The target was the peroxyureidoacrylate/ureidoacrylate amidohydrolase RutB from Actinomycetes: MRTALVAVDLQNDFCTGPVAAARPGGPAALARVVANTARAVGLAREAGVEVVFVRFAGDLAFQRPSWRRRDRLLGKRPKCLSGTWGAEFRGVAPADGERVFTKRACFDAFLAHGFGGYLRRRRIGHLVFAGVYADVCVDSTARTAFQKGFHVTVLTDCTTALHRSDDETVRFMKVVYGARTATHDQPASWAHFAGEEDEWTSRPEASKAESAGRR

The starting design was a 63-residue minibinder: MKKSLIEKSKDLDLEEFKKLLREVFKEYREQSGKKISPKIIKKLFKQAVEAFKNGKIESYFSY

Structure prediction before any mutation:
């Protein structure tokens, strides 16, 4: 099976300005996330790992009734409006031939037209997540990916949470849907899926196999 | 670690919040290379002030 690095919502309206200023710990973390993700994308390209971009589009025309109701009740405004600087990619962008999938006023990339079909056609079975926000769009997509049978890795230095702590969010991802974690600068640990058996494998001792949960 | 806009705003009155918000939007416009027009900044500022008055700044600055 093949691996894709999925860069989620690295757009100006999420990575800069008042949204970035509002996250716990302020906007400094977003600059690091963007820089680390740009490096991860470069490493993925060098390793022949597929790079896929997912973007958010918050246009009124895309909003379903429940989204409009929530926005009205909670005083929210649209973000990443088509044709605005806020919708443009920040710090890292698709190269020629790399796919971009658009989430139309939704969190989950599997609701973007063609995303799931593309992954199937490319024989991708392992998703490595970068981008923002860990507890919203990244989590929403990663949970669905797990349920669809994908292996999930989260690059913890390439994402950050908007509402929760990073530690709480990562712990939830590991406990609830078995996400693996890695850092961007260790591509040997994320550039392809080496299952627990592949990394801890081939020991003939019965106690090791029984205790390691190799299976 | 720098405090967030939300964290900083907890003990502010409206005029103190506006002062903080002006700094946030000044930086935002600068980061855009001034592609964000002053008219758009004024609109966003007004909306954020309304969110502050209504206790909704966290939701306003989120998806």
């Amino acid at each position: 099976m093949r691996t894709a690095l999925v860069a989620v919502d690295l757009q100006n309206d999420f990575c800069t300005g008042p949204v970035a200023a509002a996250r716990p710990g302020g906007p400094a973390a977003l600059a690091r996330v963007v820089a680390n993700t740009a490096r991860a994308v470069g490493l993925a390209r060098e390793a022949g790992v597929e790079v896929v971009f997912v973007r958010f589009a918050g246009d009124l025309a895309f909003q379903r009734p429940s989204w409009r109701r929530r926005d009205r009740l909670l005083g929210k405004r649209p973000k990443c409006l088509s044709g605005t600087w806020g919708a443009e990619f920040r710090g890292v962008a698709p190269a020629d031939g790399e796919r971009v999938f658009t989430k139309r006023a939704c969190f989950d990339a599997f609701l973007a037209h063609g995303f799931g079909g593309y992954l199937r056609r490319r024989r991708i079975g392992h998703l490595v997540f970068a981008g923002v926000y860990a507890d919203v769009c990244v989590d929403s997509t990663a949970r669905t990916a797990f349920q669809k049978g994908f292996h999930v890795t989260v690059l913890t230095d390439c994402t950050t949470a908007l509402h929760r702590s990073d530690d709480e969010t990562v712990r939830f991802m590991k406990v609830v849907y078995g996400a693996r974690t890695a850092t961007h600068d260790q591509p040997a640990s994320w550039a392809h899926f080496a299952g627990e058996e592949d990394e801890w494998t081939s020991r003939p001792e019965a106690s090791k196999a029984e205790s390691a949960g190799r299976r | 670690m720098k405090k967030s806009l939300i964290e900083k705003s907890k003990d502010l009155d409206l005029e103190e919040f506006k002062k903080l918000l002006r700094e946030v939007f000044k930086e935002y416009r600068e980061q855009s290379g001034k592609k964000i027009s002053p008219k758009i900044i004024k609109k966003l500022f007004k909306q954020a002030v309304e969110a502050f008055k209504n206790g909704k700044i966290e939701s306003y600055f989120s998806y």

All structures and changes in binding were computed, not measured.

The binder's terminal Y63 sat in a pocket lined by target F14, F56, F107, Y133 and V136, and hydrogen-bonded to target D9. The preceding binder residues ran past target L74, K76, R77, K79 and H163. Binder Y28 lay against target P18 and W85, while the binder's N-terminus rested near target A21 and A22. Each step mutated the best binder so far, called the parent.

Step 1, K3G+L5K+Y28R+E58Y, appeared to hurt predicted binding badly. The variant could not be placed reliably, so its contacts were unknown. In the parent, Y28 had hydrogen-bonded to target D13, and E58 to target H163; disturbing either might have contributed.

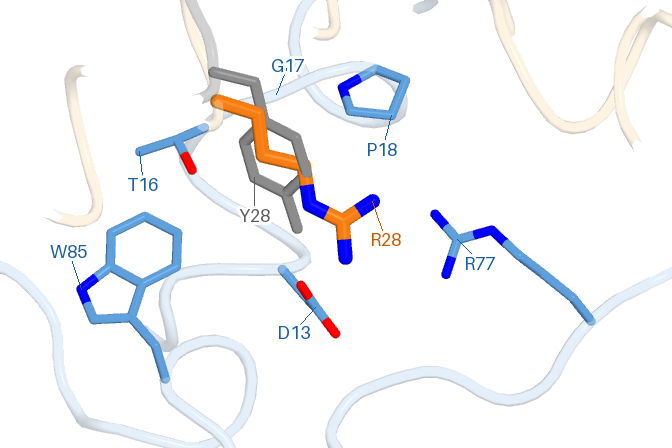
Y28R laid onto the parent's pose near target D13, P18 and W85, with the old side chain gray, the new one orange and target residues blue. These views use one predicted model apiece and draw its polar contacts as dashes; only those that persist from model to model count as bonds in the text.

In step 2, the binder bearing K56F+Y60V was predicted to engage the target far less tightly than the parent. Binder F56 still touched target L74 but lacked lysine's hydrogen bond to the target L73 backbone. Binder V60 kept its backbone bond to target K79 but lost tyrosine's packing and hydrogen bond with target R77, a plausible cost of the short side chain. Binder E58 also left target H163.

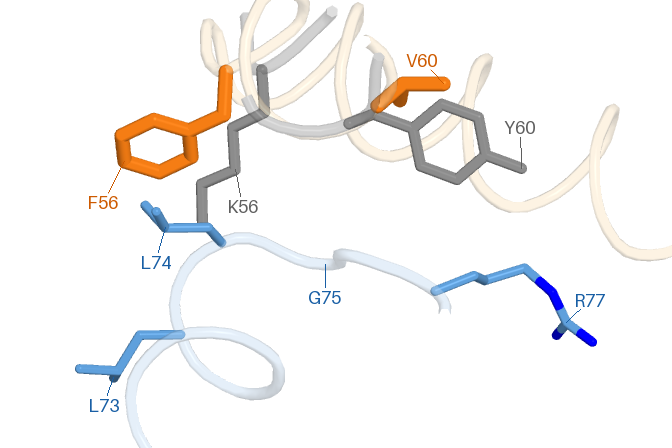
Y60V and K56F beside target L73, L74 and R77.

Applied to the parent in step 3, Q31N+F61E strongly disfavored modelled binding. No dependable pose emerged. Binder F61 had covered target P18 and A22, a nonpolar patch probably ill suited to a carboxylate, though the shortening of binder Q31 beside target T16 may also have mattered.

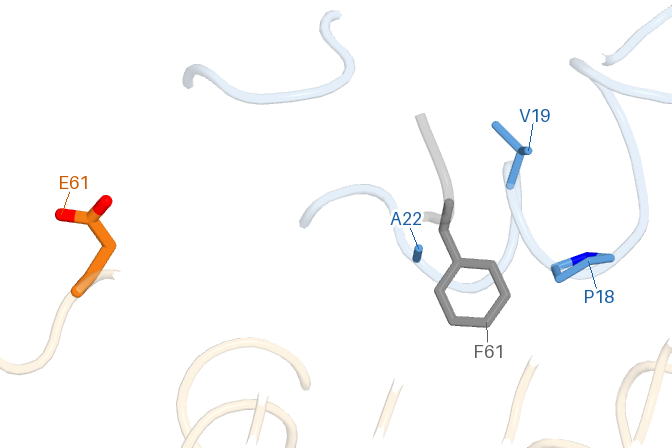
F61E laid onto the parent's pose near target P18, V19 and A22.

Under L44Q+K56L, in step 4, predicted affinity went up, and this variant became the parent. Binder Q44 touched target R77 as leucine had. Binder L56 gave up the hydrogen bond to target L73 but stayed against target L74. Pairing two leucines may have outweighed the lost bond, although neither mutation was tested alone.

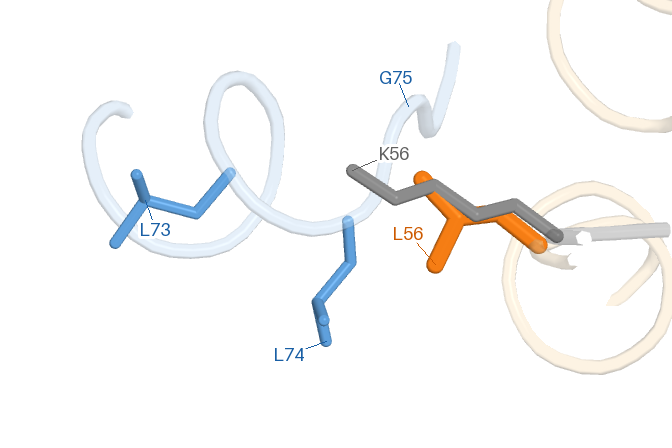
K56L beside target L73, L74 and G75.

In step 5, the computed grip of the L5V+Q31N+I36L+L56V variant loosened, and the parent was kept. Every mutated position retained its partners, and binder N31 even added a hydrogen bond to target T16. Binder V24 slipped off target P18, but the contacts offered no clear explanation.

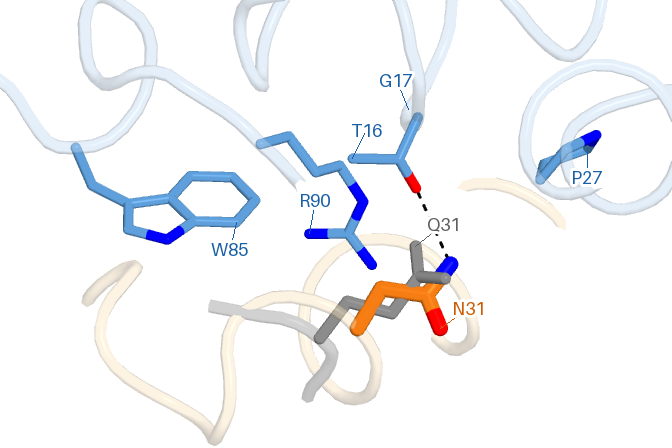
Q31N beside target T16, W85 and R90.

Step 6, K2E+I36V, appeared about neutral for predicted binding, so the parent stayed. Binder E2 formed a backbone hydrogen bond with target G25, which lysine had only grazed, and the smaller binder V36 still reached target W85. The added bond brought no evident net gain.

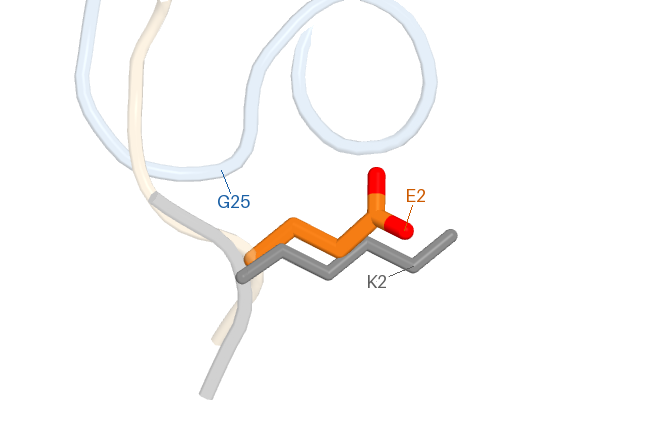
K2E beside target G25.

In step 7, the binder bearing K2E+S4G+I6V+Q31E was predicted to engage the target more tightly, and it became the parent. Binder E31 stayed against target T16 and gained a salt bridge with target R90. Binder G4 largely gave up serine's packing on target A22, but binder L5 and V6 now bonded to that residue's backbone, and E2 again bonded to target G25. Charge pairing and backbone pairing were both plausible sources of the gain.

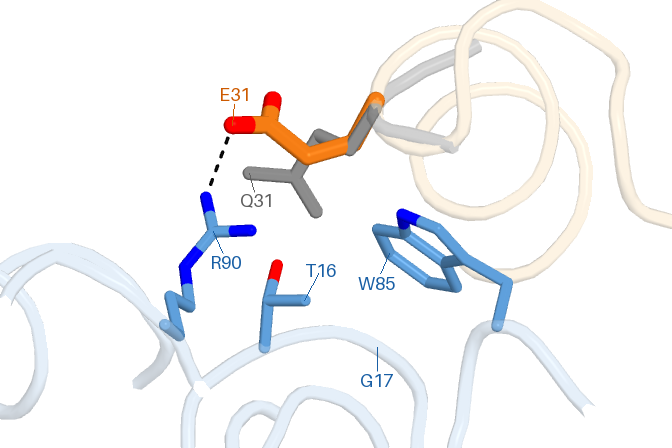
Q31E beside target T16, W85 and R90.

Applied to this parent in step 8, Y28H+Q47R disfavored predicted binding and was discarded. Binder H28 preserved the ring's packing but lost the hydrogen bond to target D13, perhaps for lack of reach. Binder R47 put a positive charge close to target R77. Either change could have accounted for the decline.

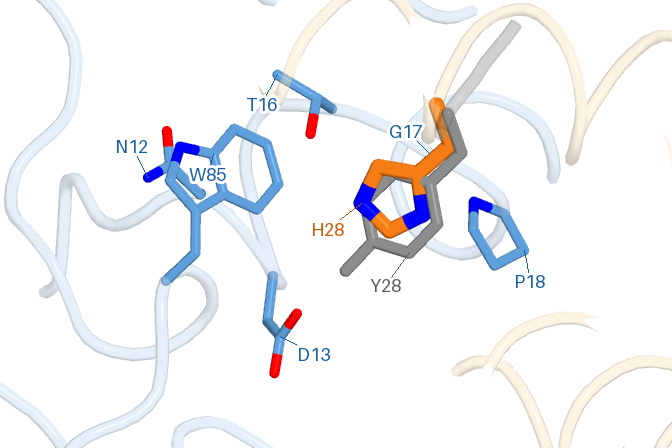
Y28H beside target D13, P18 and W85.

Under F25I+Y28L, in step 9, expected affinity went down sharply, and the binder's placement became uncertain. Both original rings had rested on target P18, with binder Y28 also reaching target D13 and W85. The aliphatic replacements offered neither a flat face nor a hydroxyl, which may explain the loss.

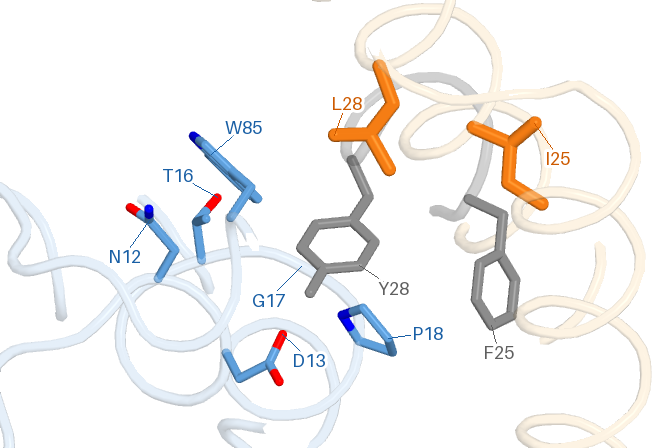
Y28L and F25I laid onto the parent's pose near target D13, P18 and W85.

In step 10, the modelled grip of the E2V+K35M+Y60E+Y63I variant loosened greatly. Binder I63 remained in the pocket and picked up target W67 and K76. However, it lost tyrosine's hydrogen bonds to target D9 and the V132 and Y133 backbone, along with packing on target Y133 and C137. A poorly satisfied pocket was a likely contributor, and a new salt bridge from binder E60 to target R77 did not rescue the combination.

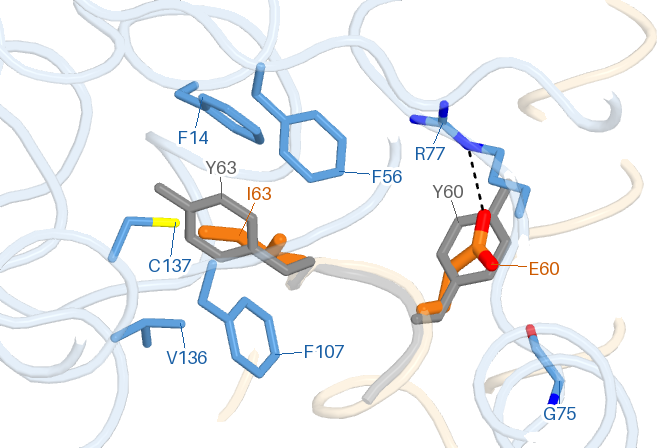
Y63I and Y60E among target F14, F56, R77, F107 and V136.

Step 11, E58N+S59N, appeared to hurt predicted binding severely. Binder N58, shorter than glutamate and uncharged, no longer held target H163, and binder S62 traded its bond to that histidine for one to target K76. Binder N59 lost serine's hydrogen bond to the target L74 backbone. This polar network seemed to need particular side chains, not merely polar ones.

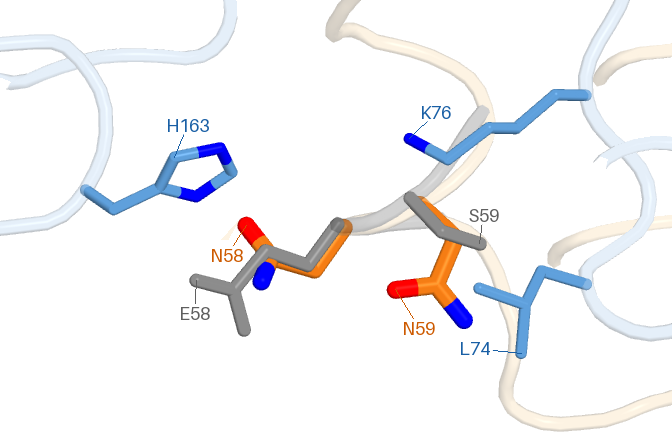
S59N and E58N beside target L74, K76 and H163.

In step 12, the binder bearing V6I+L56K was predicted to engage the target less tightly than the parent. Both mutations restored starting residues. Binder I6 kept valine's contacts, while K56 recovered the hydrogen bond to target L73. Together with step 4, this suggested that leucine suited the surface of target L74 better than lysine, without isolating the effect.

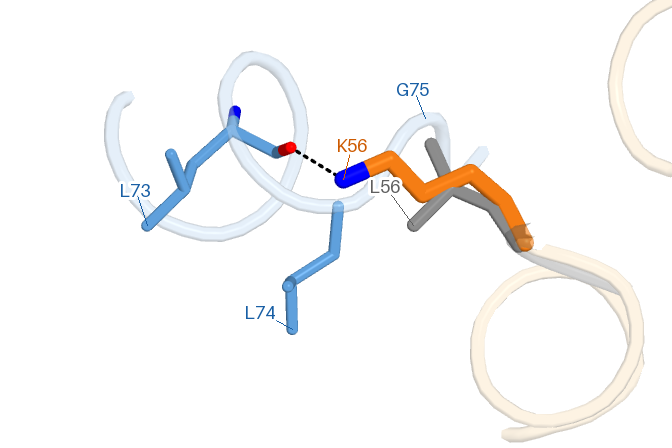
L56K beside target L73, L74 and G75.

Applied to the parent in step 13, V6A+Q47E+E58H+Y60G heavily disfavored computed binding. With no trustworthy pose, the cause remained open. Glycine removed the ring that had lain on target R77 and may have destabilized the binder's fourth helix, while histidine replaced the glutamate that had bonded to target H163.

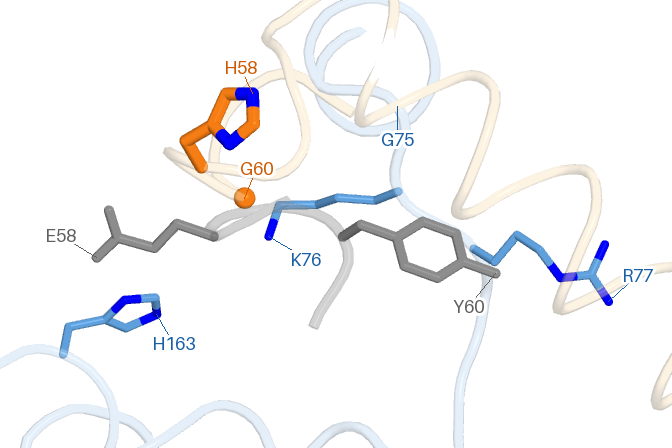
Y60G and E58H laid onto the parent's pose near target R77 and H163.

Under K3S+L5I+F61H+S62E, in step 14, predicted affinity fell steeply, again without a reliable placement. Binder H61 was more polar than the phenylalanine that had covered target P18 and A22. Binder E62 brought bulk and charge where serine had bonded to target H163. Either might have unseated the binder's tail.

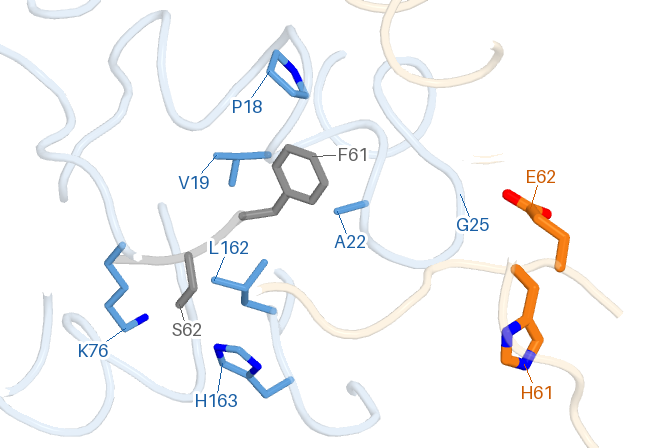
S62E and F61H laid onto the parent's pose near target P18, A22 and H163.

In step 15, the predicted grip of the K3R+E58D+S59N+F61M variant loosened greatly. Binder N59 and M61 retained their predecessors' contacts, but D58 scarcely reached target H163. Binder S62 also lost its bond to that histidine, and E31 lost packing on target T16 and R90. The resemblance to step 11 suggested that glutamate's length mattered at binder position 58.

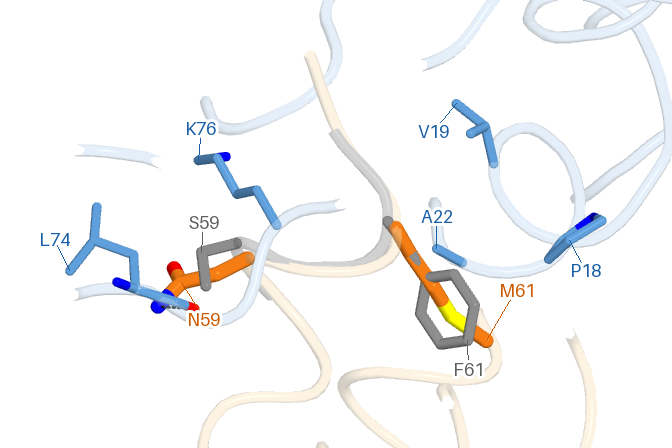
S59N and F61M beside target P18, A22, L74 and K76.

The best design was therefore the product of step 7, carrying K2E+S4G+I6V+Q31E+L44Q+K56L. It had a confidently modelled interface and was predicted to bind far better than the start.

Its sequence was: MEKGLVEKSKDLDLEEFKKLLREVFKEYREESGKKISPKIIKKQFKQAVEAFKNGLIESYFSY

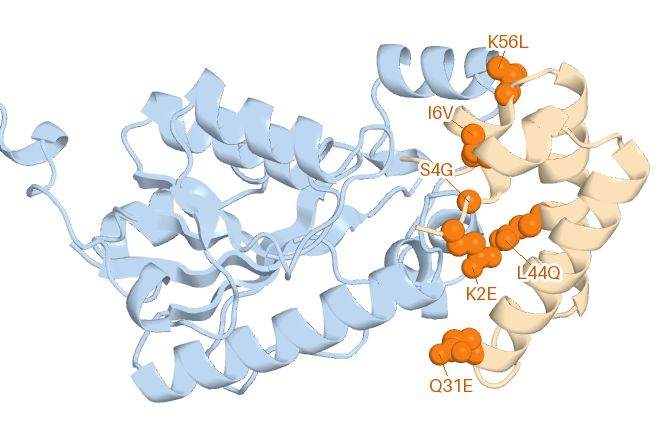
The final complex, with the target pale blue, the binder pale orange and side chains that differ from the start as orange spheres.

The predictions favored a binder that kept its aromatic contacts: Y63 filling the pocket and bonding to target D9, Y28 spanning target D13, P18 and W85, F25 and F61 on target P18, and Y60 on target R77. They also favored a long glutamate at binder position 58 and small serines at 59 and 62, for hydrogen bonds to target H163 and the L74 backbone. The gains came with binder L56 against target L74, binder E31 opposite target R90, and an N-terminus whose backbone paired with target A22.

The predictions argued against removing those rings, putting polar residues at binder position 61, shortening binder E58, or placing positive charge beside target R77. Because the mutations always came in groups, each of these preferences remained an inference.